Q: The binder covers a patch of helix, strand and loop on its target, the FBP C-terminal treble-clef zinc-finger from Humidesulfovibrio mexicanus.

The target sequence is: MESMTAATILAAFTRRQRRYVVLPDLGGVDWERLDYLGWAHASGHMAYVVYNHERPAVGLVLRRTKLTGAQRPKLCSWCLTTHQGCGVNLFTAQIGDNAARVHGDYVCNDLRCSAYVRGLLRTGVGQMRETITVGERVARLRTNVERFIRSVYGEGAQV

The starting design, a 79-residue minibinder, is: NIGKSKEELFNIIFDAIEEFLDKEELDEKTAEEVVEEFVKKHGLNKKVKEMLEYFMKLVLDSDENLLELIEKALDKFLN

Folding the sequences together gives this model.
């Protein structure tokens, strides 16, 4: 993705959302290998995503619910990486101005989908066998993130 | 002894503040009404209600980051 500054990251969020945003350390970000910038708040309850491809960046404020269950493998809805049980969590975003309306997906808990699809990180469990290229996996990841953004912000969100 | 985990209380406060921020007027009276309705709707105990009242006071008195205000309320009520 195109590199971003603290100012351009904050501009991706609404004024209301910025009341929940805490910026990450940007010093070590490998922008060329990211499809989205994702980070978690230190509390563990909140996470953030910024998506930036050809247009004004789009920000998501997410609530993260830890899955406390059996250690069976879980599948990320965005990158399709298989994790052990705690490696995938439910992330939800509020739809519009109604606090009762949320959209959610099961996503890599560490928000490092871009690294998993490129083989830069491994989960230690068996993965789905795929015949598609890394480039096609990246494109699928971006499509799934864009679909999530459209579900949250509607058809008017340009990605 | 509030009877709920930190994670549960965080989510309770988050949901309550989002309902308040959806209101047309963001004043003390509206905050009190939102807390009363929210506590009744979710069957929350008196200790949780006290935490929400304290939190809403912080929100009305400050422009601080809401996550910082949530942590202040949690710290006060979880010791």
């Amino acid at each position: 993705m195109e590199s971003m500054t603290a100012a351009t990251i904050l501009a991706a969020f609404t004024r209301r959302q910025r009341r929940y945003v805490v910026l990450p350390d940007l010093g070590g970000v490998d922008w060329e290998r990211l499809d989205y910038l994702g980070w978690a708040h230190a509390s563990g309850h909140m996470a953030y995503v910024v998506y930036n491809h050809e247009r004004p960046a789009v920000g998501l404020v997410l609530r993260r619910t830890k899955l406390t269950g059996a250690q069976r493998p879980k599948l990320c809805s965005w990158c399709l990486t298989t994790h052990q049980g705690c490696g995938v969590n439910l992330f939800t975003a509020q739809i519009g101005d109604n606090a009762a309306r949320v959209h959610g997906d099961y996503v890599c808990n560490d928000l490092r989908c871009s690294a998993y699809v490129r083989g830069l990180l491994r989960t230690g469990v068996g993965q789905m066998r795929e015949t598609i290229t890394v480039g096609e996996r990246v494109a699928r990841l971006r499509t799934n993130v864009e679909r999530f953004i459209r579900s949250v912000y509607g058809e008017g969100a340009q990605v | 002894n509030i009877g709920k985990s930190k994670e549960e209380l965080f989510n309770i406060i988050f949901d309550a503040i989002e309902e308040f921020l959806d209101k047309e007027e963001l004043d003390e009276k509206t905050a009190e009404e939102v807390v009363e309705e929210f506590v009744k709707k979710h069957g929350l105990n008196k200790k949780v209600k006290e935490m929400l009242e304290y939190f809403m006071k912080l929100v009305l008195d400050s422009d601080e980051n809401l996550l910082e205000l949530i942590e202040k309320a949690l710290d006060k009520f979880l010791n």

What does that surface offer?

A: It mixes the target's positively charged R16, R19 and R63 with its Y20, M46, H41 and H45, which offer surfaces to pack against. The binder meets them with helix 1, helix 4 and the loop before helix 4. All structures here, and all verdicts on whether binding rises, falls or holds, are computed rather than measured.

Q: The binder's E7, in helix 1, rests against the target's H45. Should E7S be avoided?

A: Not necessarily; it is predicted to be neutral. Serine hydrogen-bonds to H45, while the binder's E18 loses a backbone hydrogen bond to the target's R16. The changes may offset each other, and the starting design remains the working design.

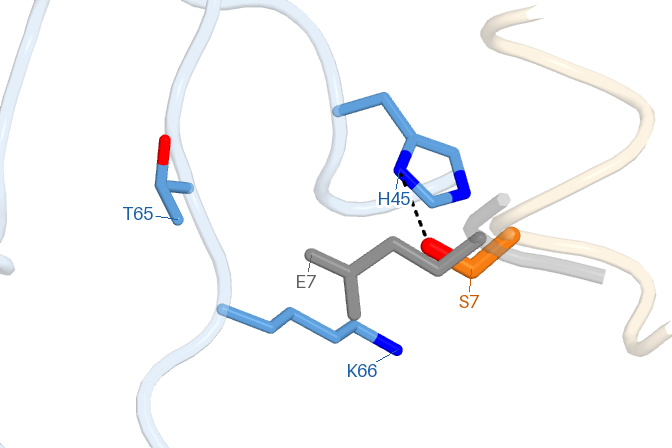
E7S near the target's H45, T65 and K66, with the old side chain gray, the new one orange and target residues blue. Here and below, any dashes link polar atoms that lie close in one sampled model; the text follows the consensus of the predictions, so the two can differ.

Q: The binder's F14, also in helix 1, packs against the target's Y20, M46 and R63. Will the target be bound less tightly after F14W?

A: Yes, less tightly, by prediction, and the variant has no reliable placement on the target. Tryptophan's double ring may be too bulky for this space. F14 stays.

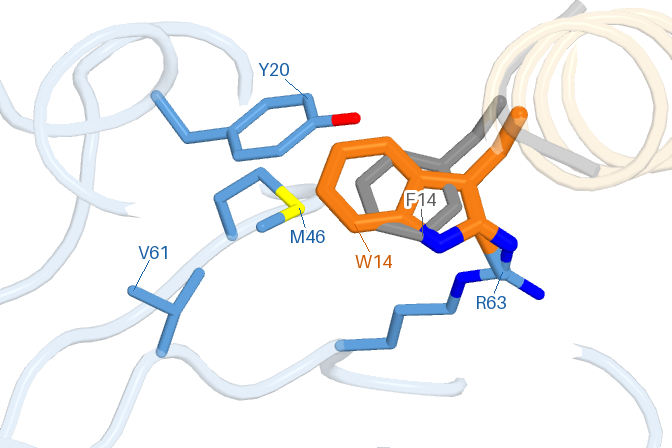
F14W beside the target's Y20, M46 and R63.

Q: The binder's loop residue S62 only grazes the target's R19. Would the S62T variant hurt the binder's grip?

A: No, predicted binding holds steady. Threonine grazes R19 too, so its extra methyl probably has little to touch. The mutation is not kept.

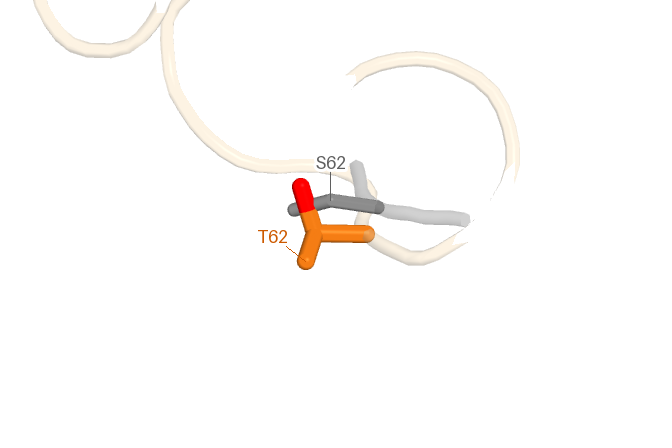
S62T, with no target residue close enough to be drawn.

Q: Next door, the binder's D63 also brushes the target's R19. Should D63E be avoided?

A: Not necessarily; the computed effect is neutral. The longer acid makes no lasting contact with the target, suggesting that this position contributes little. The working design is unchanged.

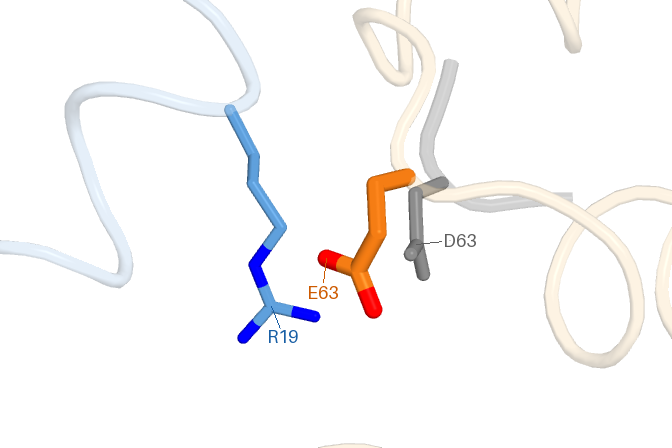
D63E near the target's R19.

Q: In helix 1, the binder's E18 forms a salt bridge and a backbone hydrogen bond with the target's R16, and both packs against and hydrogen-bonds to Y20. In helix 4, its E71 skims the target's S43. Will binding be less tight after E18V with E71R?

A: Yes, it is expected to weaken, and the model cannot settle on a pose. Valine cannot make glutamate's polar side-chain contacts, a plausible cause, but the two mutations cannot be judged separately. Neither is kept.

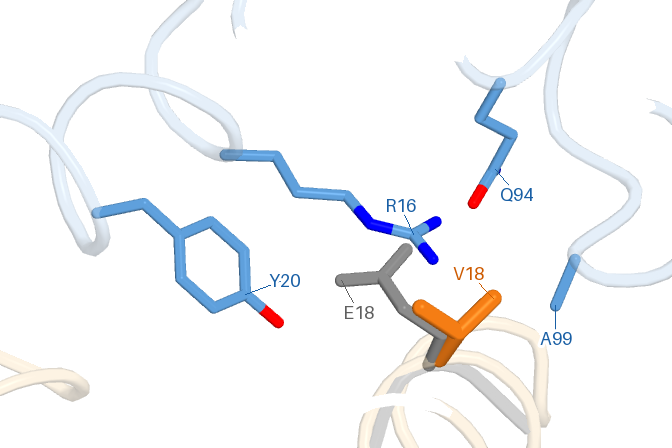
E18V, with the variant laid onto the earlier design's pose, near the target's R16, Y20, Q94 and A99.

Q: Back at the binder's F14, against the target's Y20, M46 and R63, would F14E hurt the grip?

A: Yes, it would weaken predicted binding, leaving the pose uncertain. An acid might pair with R63, but that apparently cannot make up for the ring's packing. F14 is retained.

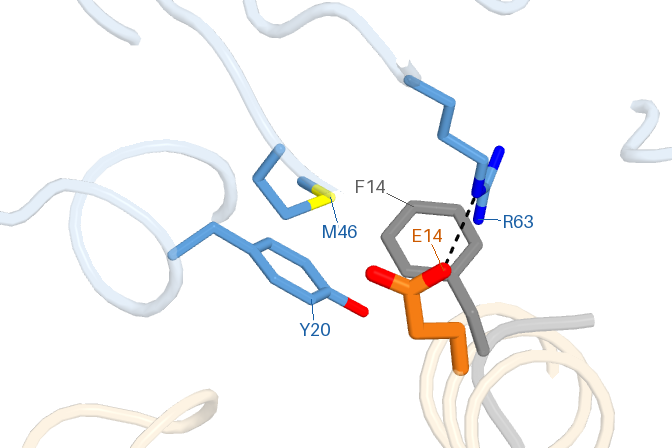
F14E among the target's Y20, M46 and R63.

Q: The binder's D15, in helix 1, forms a salt bridge with the target's R63, and its L69, in helix 4, hardly reaches R19. Should D15R with L69R be avoided?

A: Yes, computed binding drops, and no dependable complex emerges. Both mutations put positive charge near target arginines, and D15R also removes the salt bridge's acid. Either could be responsible, and both are discarded.

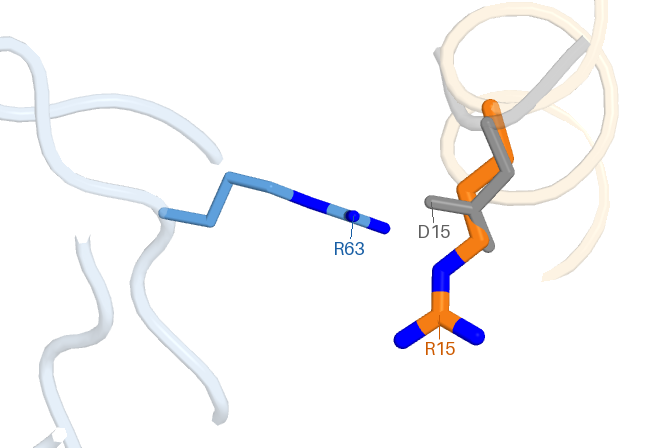
D15R, with the variant laid onto the earlier design's pose, near the target's R63.

Q: The binder's E18 engages the target's R16 and Y20. Will the target be held less tightly after E18R alone?

A: Yes, the prediction is weaker binding, with no trustworthy pose. Reversing the charge probably turns attraction to R16 into repulsion, so E18 stays.

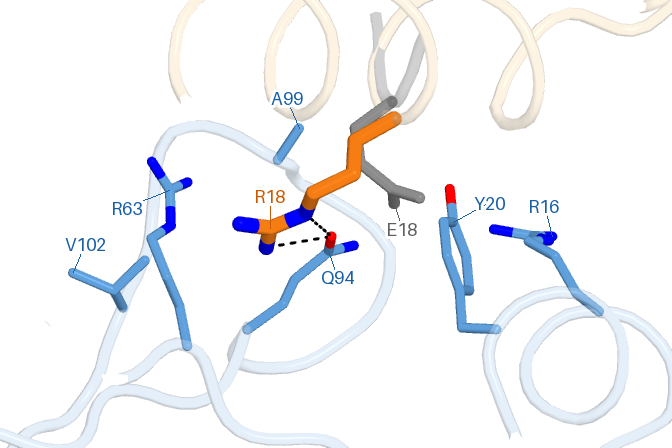
E18R near the target's R16, Y20, R63 and Q94.

Q: The binder's loop residue N65 hydrogen-bonds to the target's backbone at R19 and V21. Would N65L hurt the grip?

A: Yes, modelled binding weakens and the binder's position becomes unclear. Leucine is similar in size but lacks the amide, so it probably leaves those backbone groups without a partner. It is not adopted.

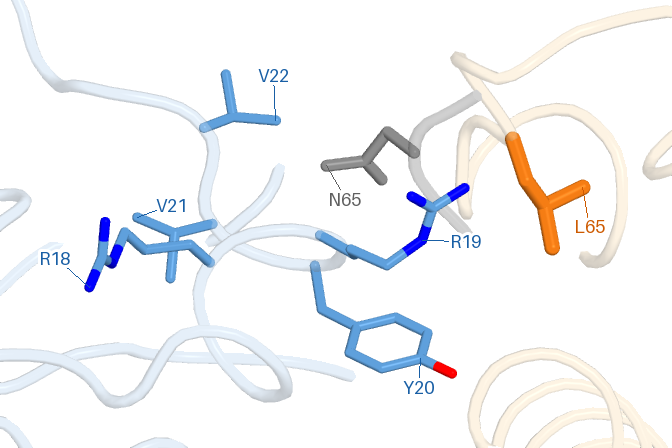
N65L beside the target's R19, Y20 and V21.

Q: Should E18Y be avoided, given the binder glutamate's contacts with the target's R16 and Y20?

A: Yes, predicted binding falls, without a convincing pose. Tyrosine can pack and hydrogen-bond, but it is bulkier and uncharged, and likely cannot replace the salt bridge. The working design keeps E18.

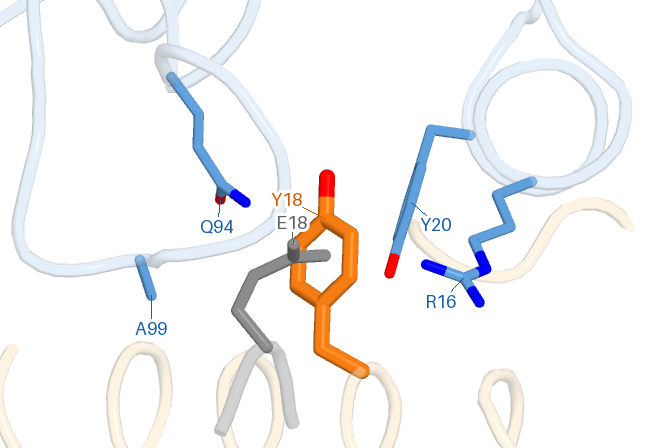
E18Y near the target's R16, Y20, Q94 and A99.

Q: The binder's L21, in helix 1, leans on the target's R16. Will binding be less tight after L21A?

A: Yes, it is computed to be weaker, and the docking is uncertain. Alanine may be too short to support the arginine or the binder's own packing. L21 remains.

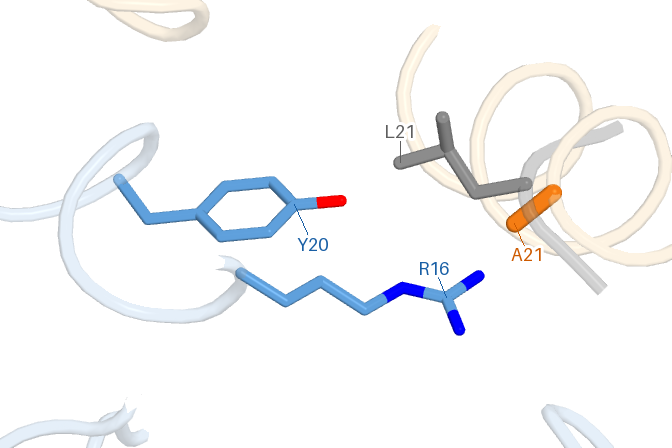
L21A near the target's R16 and Y20.

Q: The binder's L67, in helix 4, packs against the target's Y20, H41 and M46. Would L67V hurt the grip?

A: No, it would greatly improve predicted binding, and this variant becomes the working design. Valine touches the same residues. Elsewhere, the binder's E7 now packs against the target's T65, and its E18 packs against and hydrogen-bonds to Q94, while its E64 loses a backbone hydrogen bond to R19. The shorter side chain may let the binder seat itself better, though the contacts at position 67 alone do not explain the gain.

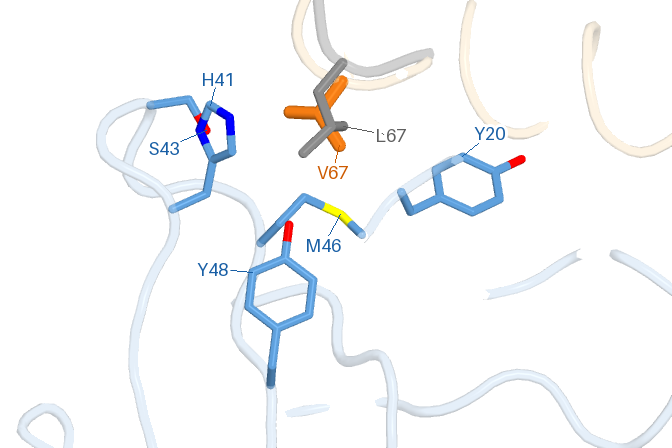
L67V among the target's Y20, H41 and M46.

Q: The binder's I70, in helix 4, has no consistent contact with the target. Should I70M be avoided?

A: No, it boosts computed binding and is carried forward. Methionine packs against the target's Y20, probably because its longer, flexible chain reaches where isoleucine does not.

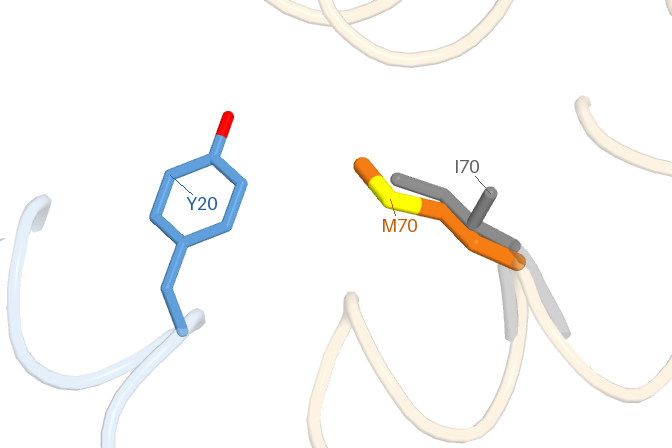
I70M near the target's Y20.

Q: In the working design, the binder's E71 rests on the target's S43. Will the target be bound less tightly after E71M?

A: No, more tightly, according to the prediction, so it joins the working design. Methionine keeps the contact with S43 and adds the target's H45. An uncharged chain may lie against that ring more readily than an acid that prefers water.

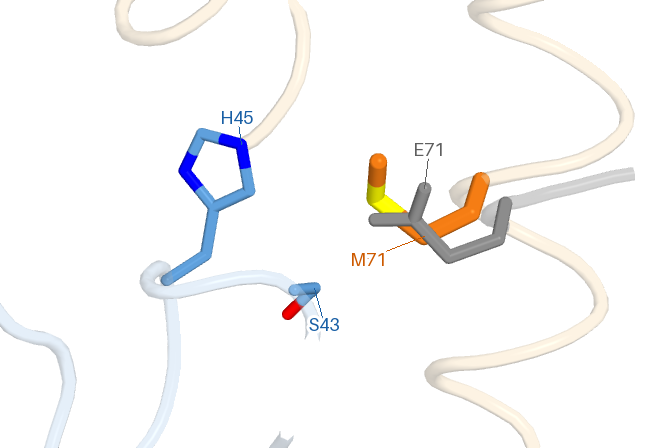
E71M beside the target's S43 and H45.

Q: The binder's F14 touches the target's Y20, M46 and R63. Its D22, in helix 1, forms a salt bridge with R16 but sits near the target's similarly charged D97. Would F14Y with D22N hurt the grip?

A: No, the pair is expected to improve it, and both are kept. Y14 still packs against Y20 and R63, trades M46 for the target's Q94 and A99, and hydrogen-bonds to Q94. N22 hydrogen-bonds to R16 and the backbone of D97. The binder's D15 and L21 stop packing against A99 and R16, respectively. The added hydroxyl and the relief of charge repulsion could each help, but the credit cannot be divided.

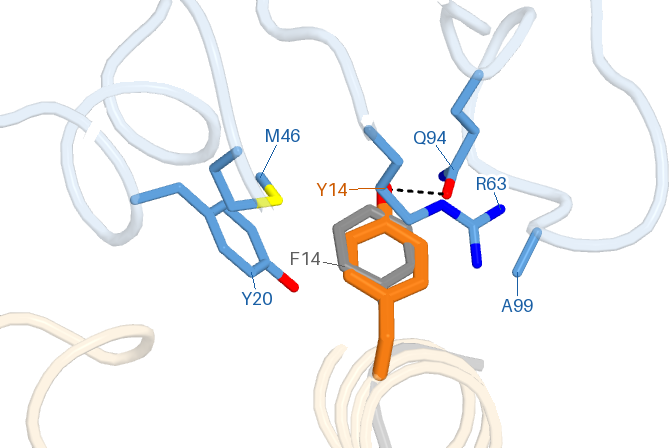
F14Y among the target's Y20, M46, R63, Q94 and A99.

Q: The binder's N65 now packs against the target's Y20 and hydrogen-bonds to the backbone of Y20 and V21. Should N65L be avoided in this setting?

A: Yes, predicted binding drops sharply, and no reliable pose is found. The gains elsewhere apparently cannot replace the amide's hydrogen bonds. N65 stays.

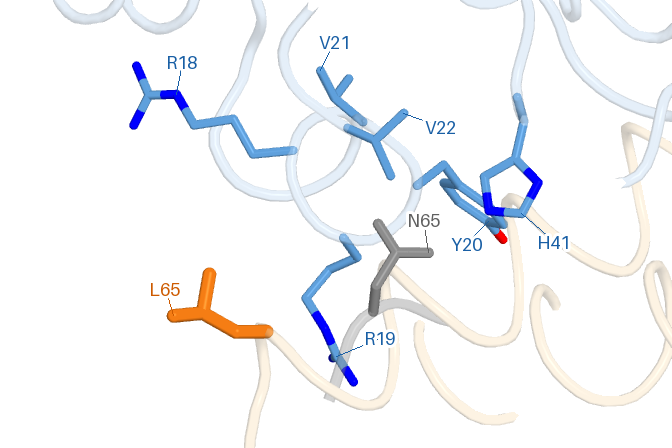
N65L, with the variant laid onto the earlier design's pose, near the target's R19, Y20 and V21.

Q: The binder's Y14 contacts the target's Y20, R63, Q94 and A99. Will binding be less tight after Y14L?

A: Yes, far less tight in the model, so Y14 stays. Leucine keeps Y20 and R63 but loses Q94 and A99. The binder also loses hydrogen bonds from E7 to the target's T65 and from N11 to R63, plus E18's packing against A99. Taken with the tryptophan and glutamate variants, this suggests that a single aromatic ring fits best.

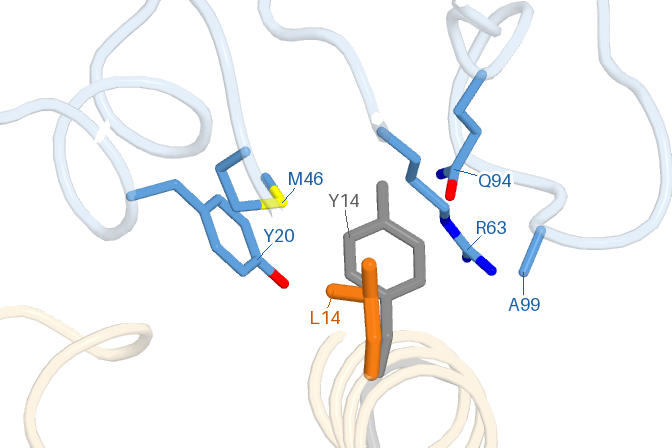
Y14L among the target's Y20, R63, Q94 and A99.

Q: The binder's L21 now only skims the target's R16, R19 and Y20. Would L21M hurt the grip?

A: No, computed binding should hold steady. Methionine packs against R16 and Y20, but the binder's N65 stops packing against Y20, perhaps an even trade. The working design keeps leucine.

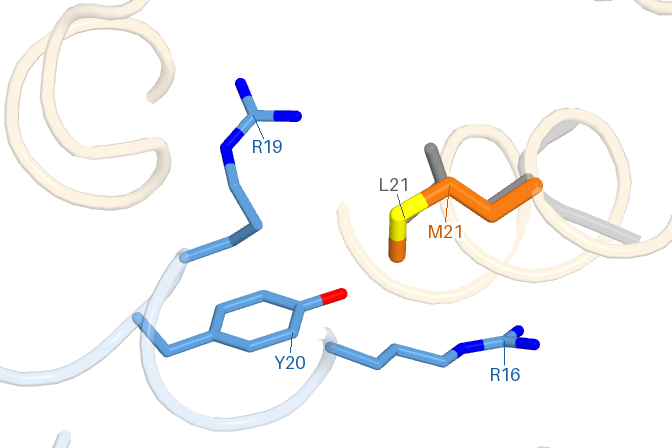
L21M near the target's R16, R19 and Y20.

Q: Besides its bonds to the target's R16, the binder's E18 now hydrogen-bonds to Y20 and Q94 and packs against both, along with A99. Should E18D be avoided?

A: Yes, predicted binding drops, and it is not kept. Aspartate retains the bonds to R16 and Q94 and the packing against A99, even adding a hydrogen bond to A99's backbone. But it loses Y20, and neither it nor the binder's Y14 packs against Q94. Reach seems to matter as well as charge.

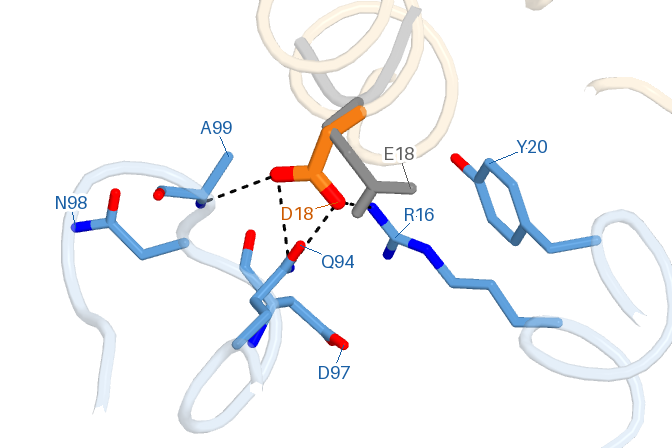
E18D near the target's R16, Y20, Q94 and A99.

Q: Which design is best overall?

A: The one carrying F14Y, D22N, L67V, I70M and E71M, which is predicted to bind far better than the start, with a confidently modelled interface.

Its sequence is: NIGKSKEELFNIIYDAIEEFLNKEELDEKTAEEVVEEFVKKHGLNKKVKEMLEYFMKLVLDSDENLVELMMKALDKFLN

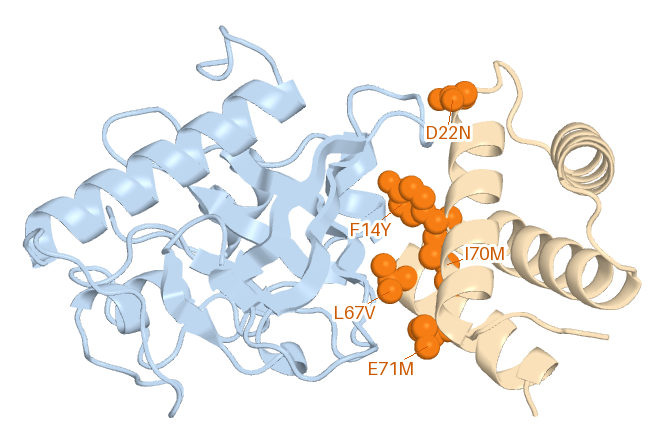
The final complex, with the target pale blue, the binder pale orange and side chains that differ from the start as orange spheres.

Q: What does this target want from a binder?

A: The predictions favor surrounding the target's Y20 with packing while pairing the polar groups nearby. In helix 1, that means a single aromatic ring at binder position 14 and glutamate at 18, reaching the target's R16, Y20 and Q94. Tyrosine at 14 is favored together with a neutral amide at 22, near the target's D97. The binder's N11 and D15 engage R63, and its F10 covers H45 and M46.

Along the loop and helix 4, the predictions favor asparagine at 65 for the target's backbone, with L66 against R19 and Y20. They prefer compact valine at 67 and methionine at 70 and 71, although M70's contact with Y20 is not evident in the final model. Binder positions 7, 62 and 63 tolerate the substitutions tried, and 21 accepts leucine or methionine.

They disfavor tryptophan, leucine or glutamate at 14, shortening or removing the acid at 18, alanine at 21, leucine at 65, and added positive charge facing the target's arginines.